# Mutating a minibinder against a DUF2380 protein

The target is a DUF2380 domain-containing protein from Methylobacteriaceae, possibly just one domain of it.

Target sequence: MLVRHAALGFLFAATAILDAHAAGAPPPLAVLPIKLLDTSGEPGDQTGQHDRRLERPAHDLAGDLTRASLYRATILSAEDLQQDCPAGEAACLLDAARRQGAELVFIGVVHKSSTLILQIWARLADARTGQEVFSRDLNFRGDTDEAWQRAEAFLVSQIRDAGRPRSD

The starting binder is a helical miniprotein of 86 residues: PLSEFIAEALEYARELYSEPPDTFLGRIDLMRRFQRFVKRLARRYEEEGDGDDSEVRDVRYIFRYLVQAFFDAEEDRAARRAAAAQ

Structure prediction before any mutation:
């Protein structure tokens, strides 16, 4: 039965070679600034304050996706997008991502529907078409750095699991 | 008057939905455009007021309500579209 074990060894080696060849370099991904959609009815405009609080999770996400070798993730600067896409139109944002060489975009939106109710809508989309290839909605408890760190880590794990080619 | 504020916001929503988006980013863009328009409209009504606190409160309350209703409706439409595509 040594011949059968050697044949299985060749099949495993061939599979490993094909997997490594197909994996190649991680695809380039642009992380869009995470946006707040606040429908809670709080007076005044606090969008700037909340957008600044959301910069850290976007940076952490790009770093973690890159460290995990899932994507070559980079940040689209909110300041550059404000200048280049002042209306924030979808086509303009996708074009900005493509100009940086991205094949995919990460889109994160925090929907605040009351003082206590927060949900993040997370998507990966094709940078050419805007069609979604990954989608998760996460409940978000507490507006603390720790809560954001846990949500970001969970999101990375969901992205990793969705991209896994097989299970045993 | 308040009824004109509501009518202007609804007309703008009707224009936005004339070509509804089929991507998530497009739906978010439409929601943001609606929210931005309603905010500008509410500010205009507040500035044109005679400093009457009740009129300012009414405009702010209606602004919040219109934006929330628009987001709820758009989420419902997106969910129905996704289900129909399967």
């Amino acid at each position: 039965m040594l011949v059968r074990h050697a044949a299985l060894g060749f099949l495993f080696a061939a599979t490993a070679i094909l997997d490594a060849h197909a994996a190649g370099a991680p695809p380039p991904l642009a992380v869009l600034p995470i946006k707040l959609l606040d429908t809670s009815g709080e007076p005044g405009d606090q969008t700037g304050q909340h957008d600044r609080r959301l910069e850290r999770p976007a940076h952490d996400l790009a770093g973690d996706l890159t460290r995990a070798s899932l994507y070559r993730a980079t940040i689209l600067s909110a300041e550059d997008l404000q200048q280049d896409c002042p209306a924030g139109e979808a086509a303009c944002l996708l074009d900005a991502a493509r100009r940086q060489g991205a094949e995919l975009v990460f889109i994160g939106v925090v929907h605040k529907s009351s003082t206590l109710i927060l949900q993040i809508w997370a998507r990966l989309a094709d940078a050419r078409t805007g069609q979604e290839v990954f989608s998760r909605d996460l409940n978000f408890r507490g507006d603390t750095d720790e809560a954001w760190q846990r949500a970001e880590a969970f999101l990375v794990s969901q992205i990793r699991d969705a991209g896994r080619p097989r299970s045993d | 008057p308040l009824s004109e504020f509501i009518a202007e916001a609804l007309e703008y929503a009707r224009e936005l939905y004339s070509e509804p988006p089929d991507t998530f980013l497009g739906r978010i863009d439409l929601m943001r455009r609606f929210q931005r328009f309603v905010k500008r409209l509410a500010r205009r009504y507040e500035e044109e007021g005679d400093g009457d606190d009740s009129e300012v409160r009414d405009v702010r309350y209606i602004f919040r309500y219109l934006v929330q209703a628009f987001f709820d409706a758009e989420e419902d439409r997106a969910a129905r579209r996704a289900a129909a595509a399967q």

The target site spans strand residues, including Lys35 to Asp38, Ile107, Val109 and Trp121, along with nearby loops and helices. Every structure and outcome here comes from prediction, with no binding measured. Each variant is compared with the template, the best design so far. Mutations are always in the binder.

## Arg36 to Phe, Gln68 to Tyr, Glu75 to Ser

Q: Arg36 grazes target Ala87, Gln68 hydrogen-bonds to target Thr39, and Glu75 rests on target Trp121. What if they become Phe, Tyr and Ser?

A: The variant ranks worse. It has no reliable placement on the target, so the cause cannot be traced.

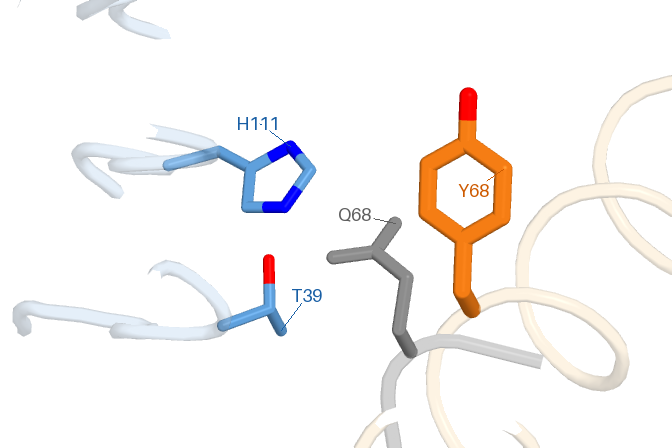
Gln68 to Tyr, overlaid on the template's pose, near target Thr39 and His111, with the old side chain gray, the new orange and target residues blue. Only one of the repeated predictions is pictured each time, with dashes for its possible hydrogen bonds; only those that persist from model to model count as bonds in the text.

## Ile28 to Thr

Q: In helix 2, Ile28 packs against target Val109 and Trp121. How does Thr fare?

A: It is predicted to be harmful. Thr28 keeps Val109 but loses Trp121, probably because it is too short and polar for this hydrophobic patch.

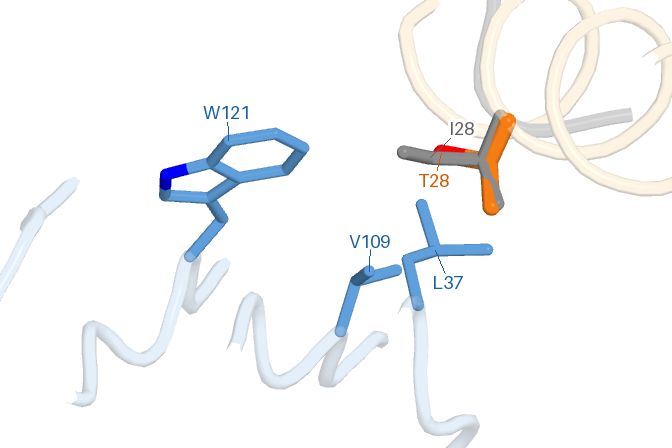
Ile28 to Thr, with target Leu37, Val109 and Trp121.

## Tyr61 to Ala, Glu75 to Phe, Ala85 to Arg

Q: Of these helix 3 residues, only Glu75 steadily touches the target, at Trp121. What do the mutations do?

A: Together they are predicted to be harmless but no help, so the template stays. Phe75 meets target Trp121 and Asp137, while Ala61 and Arg85 make no lasting contact.

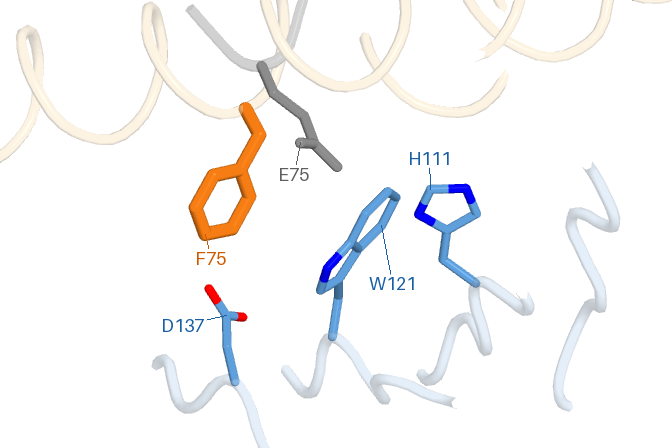
Glu75 to Phe, with target His111, Trp121 and Asp137.

## Phe24 to Leu, Arg36 to Glu, Glu75 to Asp

Q: Phe24 in helix 2 lies against target Ile107, Val109, Trp121, Arg123 and Glu132. What if it shrinks to Leu, while Arg36 (by target Ala87) becomes Glu and Glu75 (on target Trp121) becomes Asp?

A: The variant comes out behind in the prediction. The binder shifts, Leu24 loses Ile107 and Val109, Glu36 makes no steady contact, and Asp75 moves to target His111. Leu may underfill the ring's space, though no mutation is isolated.

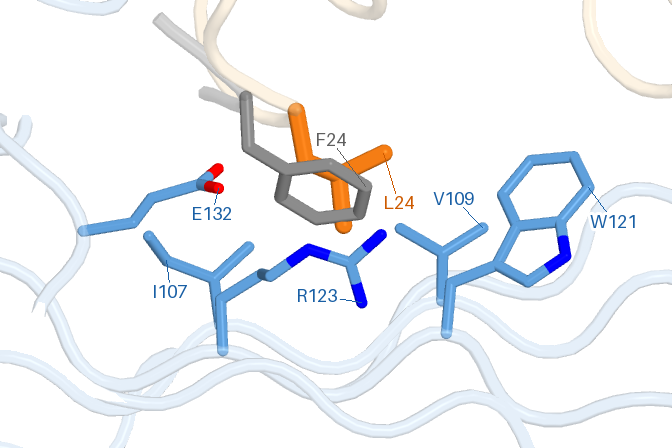
Phe24 to Leu, with target Ile107, Val109, Trp121, Arg123 and Glu132.

## Phe24 to Leu, Lys39 to Glu, Phe71 to Gln

Q: Phe24 covers the patch around target Ile107, Phe71 touches target Leu37 and Thr39, and Lys39 has no steady partner. How do Leu24, Gln71 and Glu39 fare together?

A: They rank far worse. No dependable pose emerges; removing both aromatic rings may cost too much hydrophobic packing.

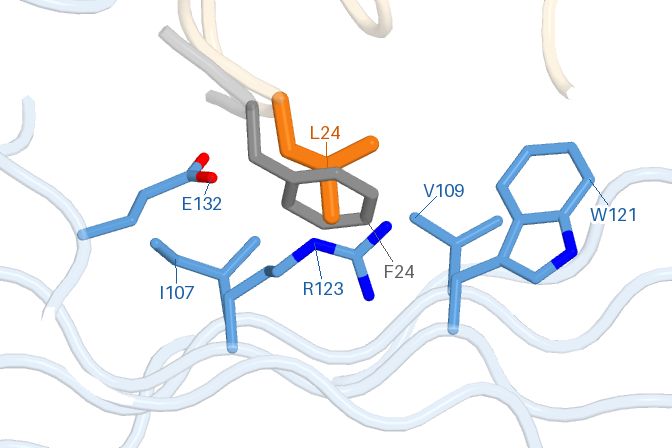
Phe24 to Leu, shown with target Ile107, Val109, Trp121, Arg123 and Glu132.

## Leu25 to Tyr, Ile28 to Val, Arg32 to Phe

Q: Leu25 nestles among target Leu32, Ala90, Leu93, Leu94 and Ile107. Ile28 touches target Val109 and Trp121, and Arg32 touches target Lys35 and Leu37. What follows from mutating all three?

A: The combination is computed to be unfavorable. Its placement is uncertain. Tyr25 might crowd its aliphatic pocket, but the mutations' effects cannot be separated.

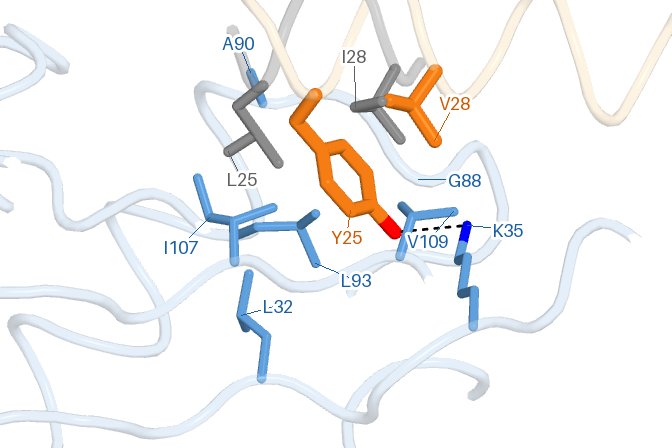
Leu25 to Tyr and Ile28 to Val, with target residues including Leu32, Leu93, Ile107 and Val109.

## Asp29 to His, Asp53 to Glu, Phe71 to Ile

Q: Asp29 sits against target Glu89, Phe71 against target Leu37 and Thr39, and Asp53 has no steady partner. What do His29, Ile71 and Glu53 bring?

A: The variant ranks far better and becomes the template. His29 packs against target Gly88 and Glu89 and hydrogen-bonds to the Gly88 backbone. Ile71 meets target Trp121, while Glu53 stays unengaged. Binder Gln35 switches its hydrogen bond from the backbone of target Asp38 to that of Leu36, and binder Phe63 and Val67 reach target Thr39 and His111, respectively.

Removing an acid beside Glu89 and reseating helix 3 could both help, but the credit belongs to the set.

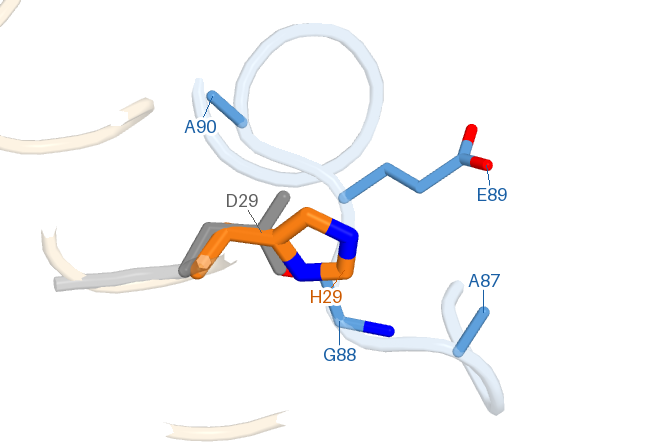
Asp29 to His, with target Ala87, Gly88, Glu89 and Ala90.

## Ile71 to Tyr

Q: Ile71 now rests on target Trp121. What does Tyr do here?

A: It is predicted to destabilize the complex. Tyr71 keeps Trp121 and hydrogen-bonds to target Gln119 and Asp137. However, binder Glu75 approaches the like-charged Asp137, and binder Gln35 and Arg36 lose their hydrogen bonds to the target backbone at Leu36 and Ala87. The bulkier ring may cost more elsewhere than it gains locally.

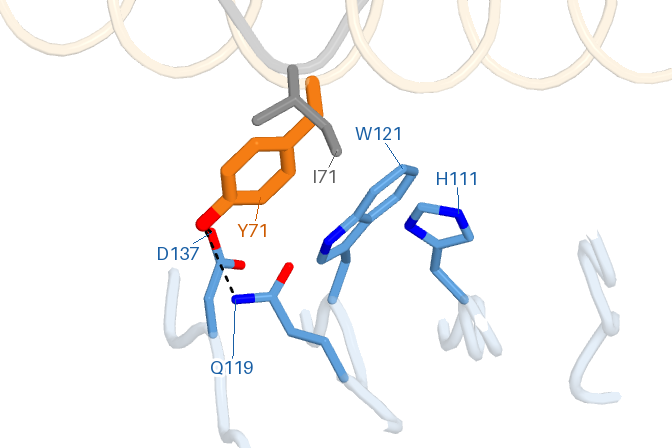
Ile71 to Tyr, with target His111, Gln119, Trp121 and Asp137.

## His29 to Asn

Q: His29 hydrogen-bonds to target Gly88 and packs against it and Glu89. How does Asn compare?

A: Asn comes out behind in the prediction. The hydrogen bond survives but the packing goes, suggesting that the ring's surface matters too. Binder Gln35 also loses its bond to target Leu36.

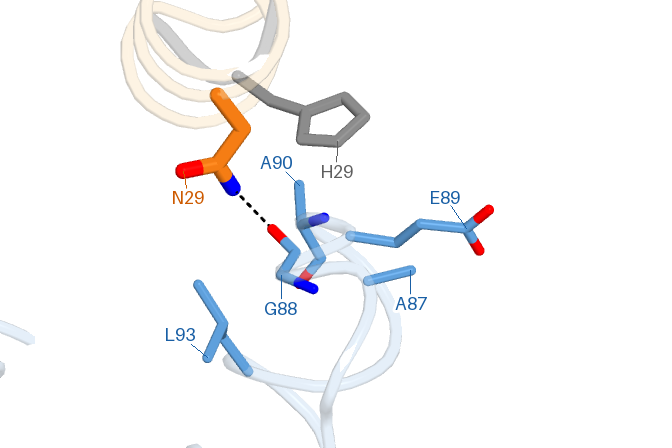
His29 to Asn, with target Ala87, Gly88, Glu89, Ala90 and Leu93.

## Arg32 to Phe

Q: Arg32 hydrogen-bonds to the backbone of target Leu36 and lies against target Lys35, also positive. What happens with Phe as the only mutation?

A: It is predicted to stabilize the complex, and this variant becomes the template. Phe32 packs against target Lys35, Leu36, Leu37 and Val109, and binder Gln35 regains its bond to target Asp38. Trading repulsion for nonpolar contact probably outweighs the hydrogen bonds lost by binder Arg32 and Arg36. The earlier setback involving Phe32 may reflect its companion mutations or the older template.

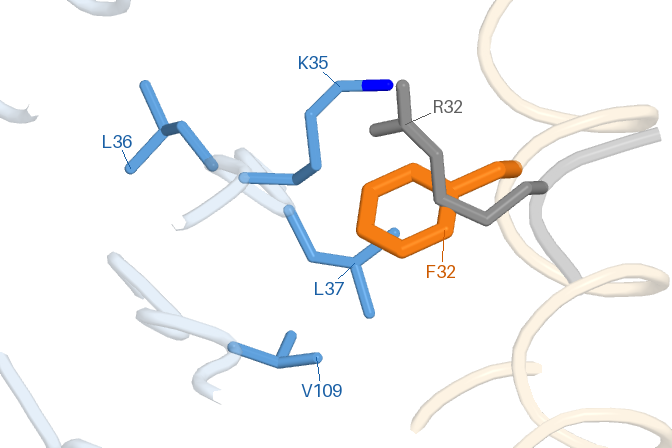
Arg32 to Phe, with target Lys35, Leu36, Leu37 and Val109.

## Met31 to Ile

Q: Met31 in helix 2 leans on target Leu37. What is the effect of Ile?

A: The mutation is computed to be unfavorable. Ile31 still touches Leu37, but binder Gln35, Phe63 and Val67 lose target Leu36, Thr39 and His111, respectively. A stiffer, branched side chain may disturb how the helices sit.

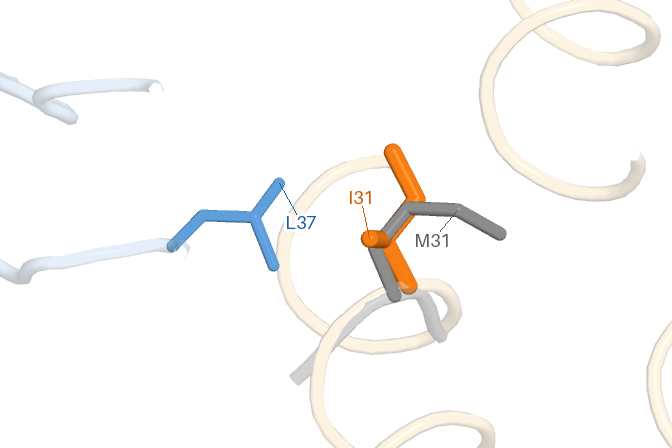
Met31 to Ile, with target Leu37.

## Ile28 to Val, Arg36 to Phe, Phe70 to Lys

Q: Ile28 touches target Val109 and Trp121, Phe70 also touches Trp121, and Arg36 skims target Ala87. How do Val28, Lys70 and Phe36 fare?

A: The variant ranks far worse. Val28 keeps only Val109, and neither Phe36 nor Lys70 holds a contact. Binder Met31 moves from target Leu37 to Trp121, yet the lost hydrophobic cover on that tryptophan is a plausible cause.

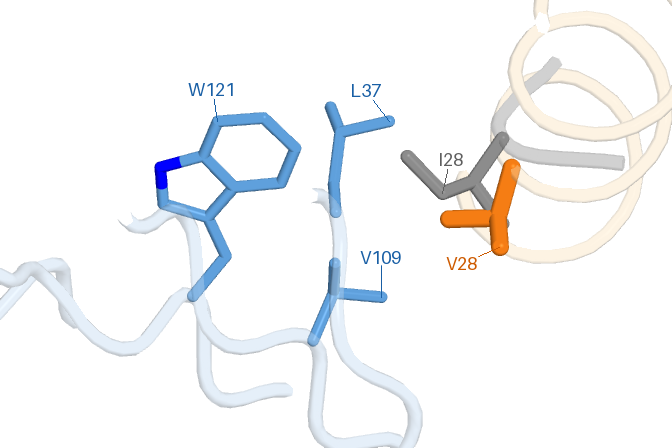
Ile28 to Val, with target Leu37, Val109 and Trp121.

## Ile28 to Thr, Gln35 to His, Arg64 to Lys

Q: Gln35 hydrogen-bonds to the target backbone at Leu36 and Asp38 and touches Leu37 between them. What if it becomes His, while Ile28 (on target Val109 and Trp121) becomes Thr and Arg64 (on target Thr39) becomes Lys?

A: This set is predicted to be very harmful. His35 loses the Leu36 bond, Lys64 only brushes Thr39, and both Thr28 and binder Phe70 lack contact with Trp121. These losses probably add up.

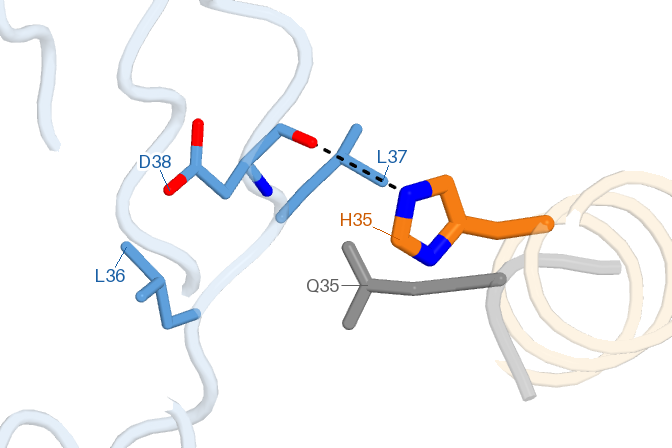
Gln35 to His, with target Leu36, Leu37 and Asp38.

## Glu15 to Arg, Gln35 to His, Ala85 to Arg

Q: Glu15 in helix 1 and Ala85 have no steady target partners, while Gln35 bridges target Leu36 and Asp38. What comes of Arg15, Arg85 and His35?

A: The variant comes out far behind in the prediction. Neither arginine engages the target, His35 again lacks the Leu36 bond, and binder Met31 leaves target Leu37. His35 is the likeliest cause, since its ring may not bridge the backbone as a flexible amide can, but it is never tested alone.

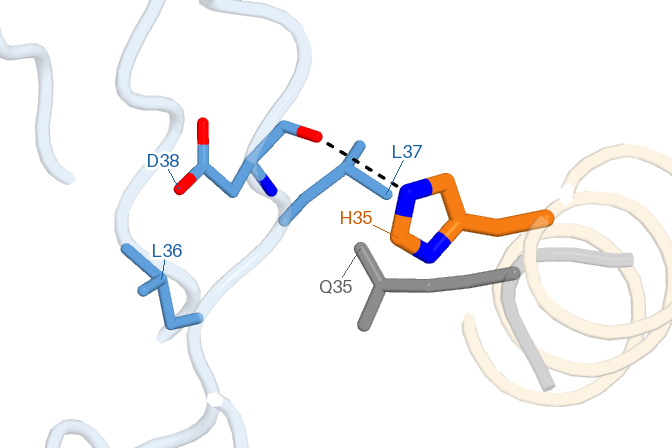
Gln35 to His, shown with target Leu36, Leu37 and Asp38.

## Gln68 to Ser

Q: In this template, Gln68 in helix 3 has no steady target contact. How does Ser fare?

A: It ranks worse. Ser68 is equally unengaged, yet binder Gln35 loses target Leu36 and Leu37. The contacts at position 68 do not explain this.

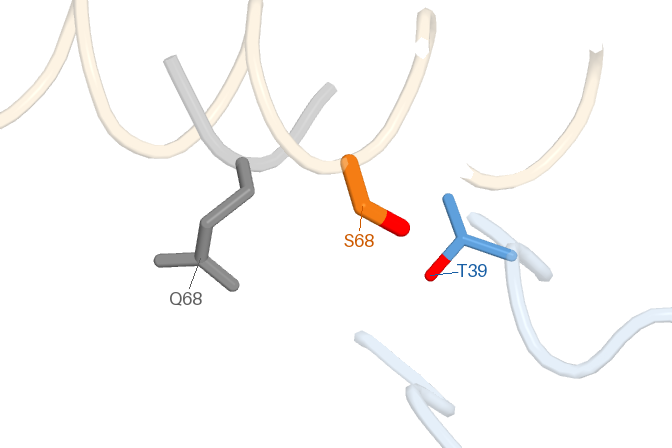
Gln68 to Ser near target Thr39, with the old binder overlaid on the new pose.

## The resulting design

The best design carries Asp29 to His, Arg32 to Phe, Asp53 to Glu and Phe71 to Ile. It ranks far better than the start, and its interface is predicted with confidence.

Final sequence: PLSEFIAEALEYARELYSEPPDTFLGRIHLMFRFQRFVKRLARRYEEEGDGDESEVRDVRYIFRYLVQAFIDAEEDRAARRAAAAQ

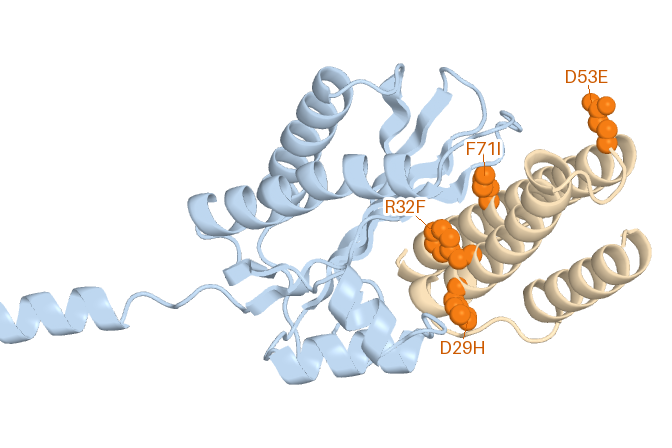
The final complex, with the target pale blue, the binder pale orange and the side chains that differ from the start as orange spheres.

## What this target wants

The predictions favor a broad hydrophobic face on binder helices 2 and 3. Phe24 and Leu25 cover the region around target Ile107, and Ile28, Phe70 and Ile71 surround target Trp121. Met31, Phe32, Phe63 and Val67 pack against target Leu37. Single mutations support Ile at 28 and 71, Met at 31 and Phe at 32; evidence for positions 24, 25 and 70 comes from combinations.

The favored polar residues pair with the target's backbone: binder His29 offers both a ring and a hydrogen bond to Gly88, and binder Gln35 bridges Leu36 and Asp38.

The predictions argue against shortening binder residue 28, branching at 31, Tyr at 71, Ser at 68, a positive charge beside target Lys35 and, less certainly, an acid beside target Glu89. They also warn against weakening the hold of binder Gln35 on target Leu36, a loss shared by many lower-ranked variants, even those mutated elsewhere.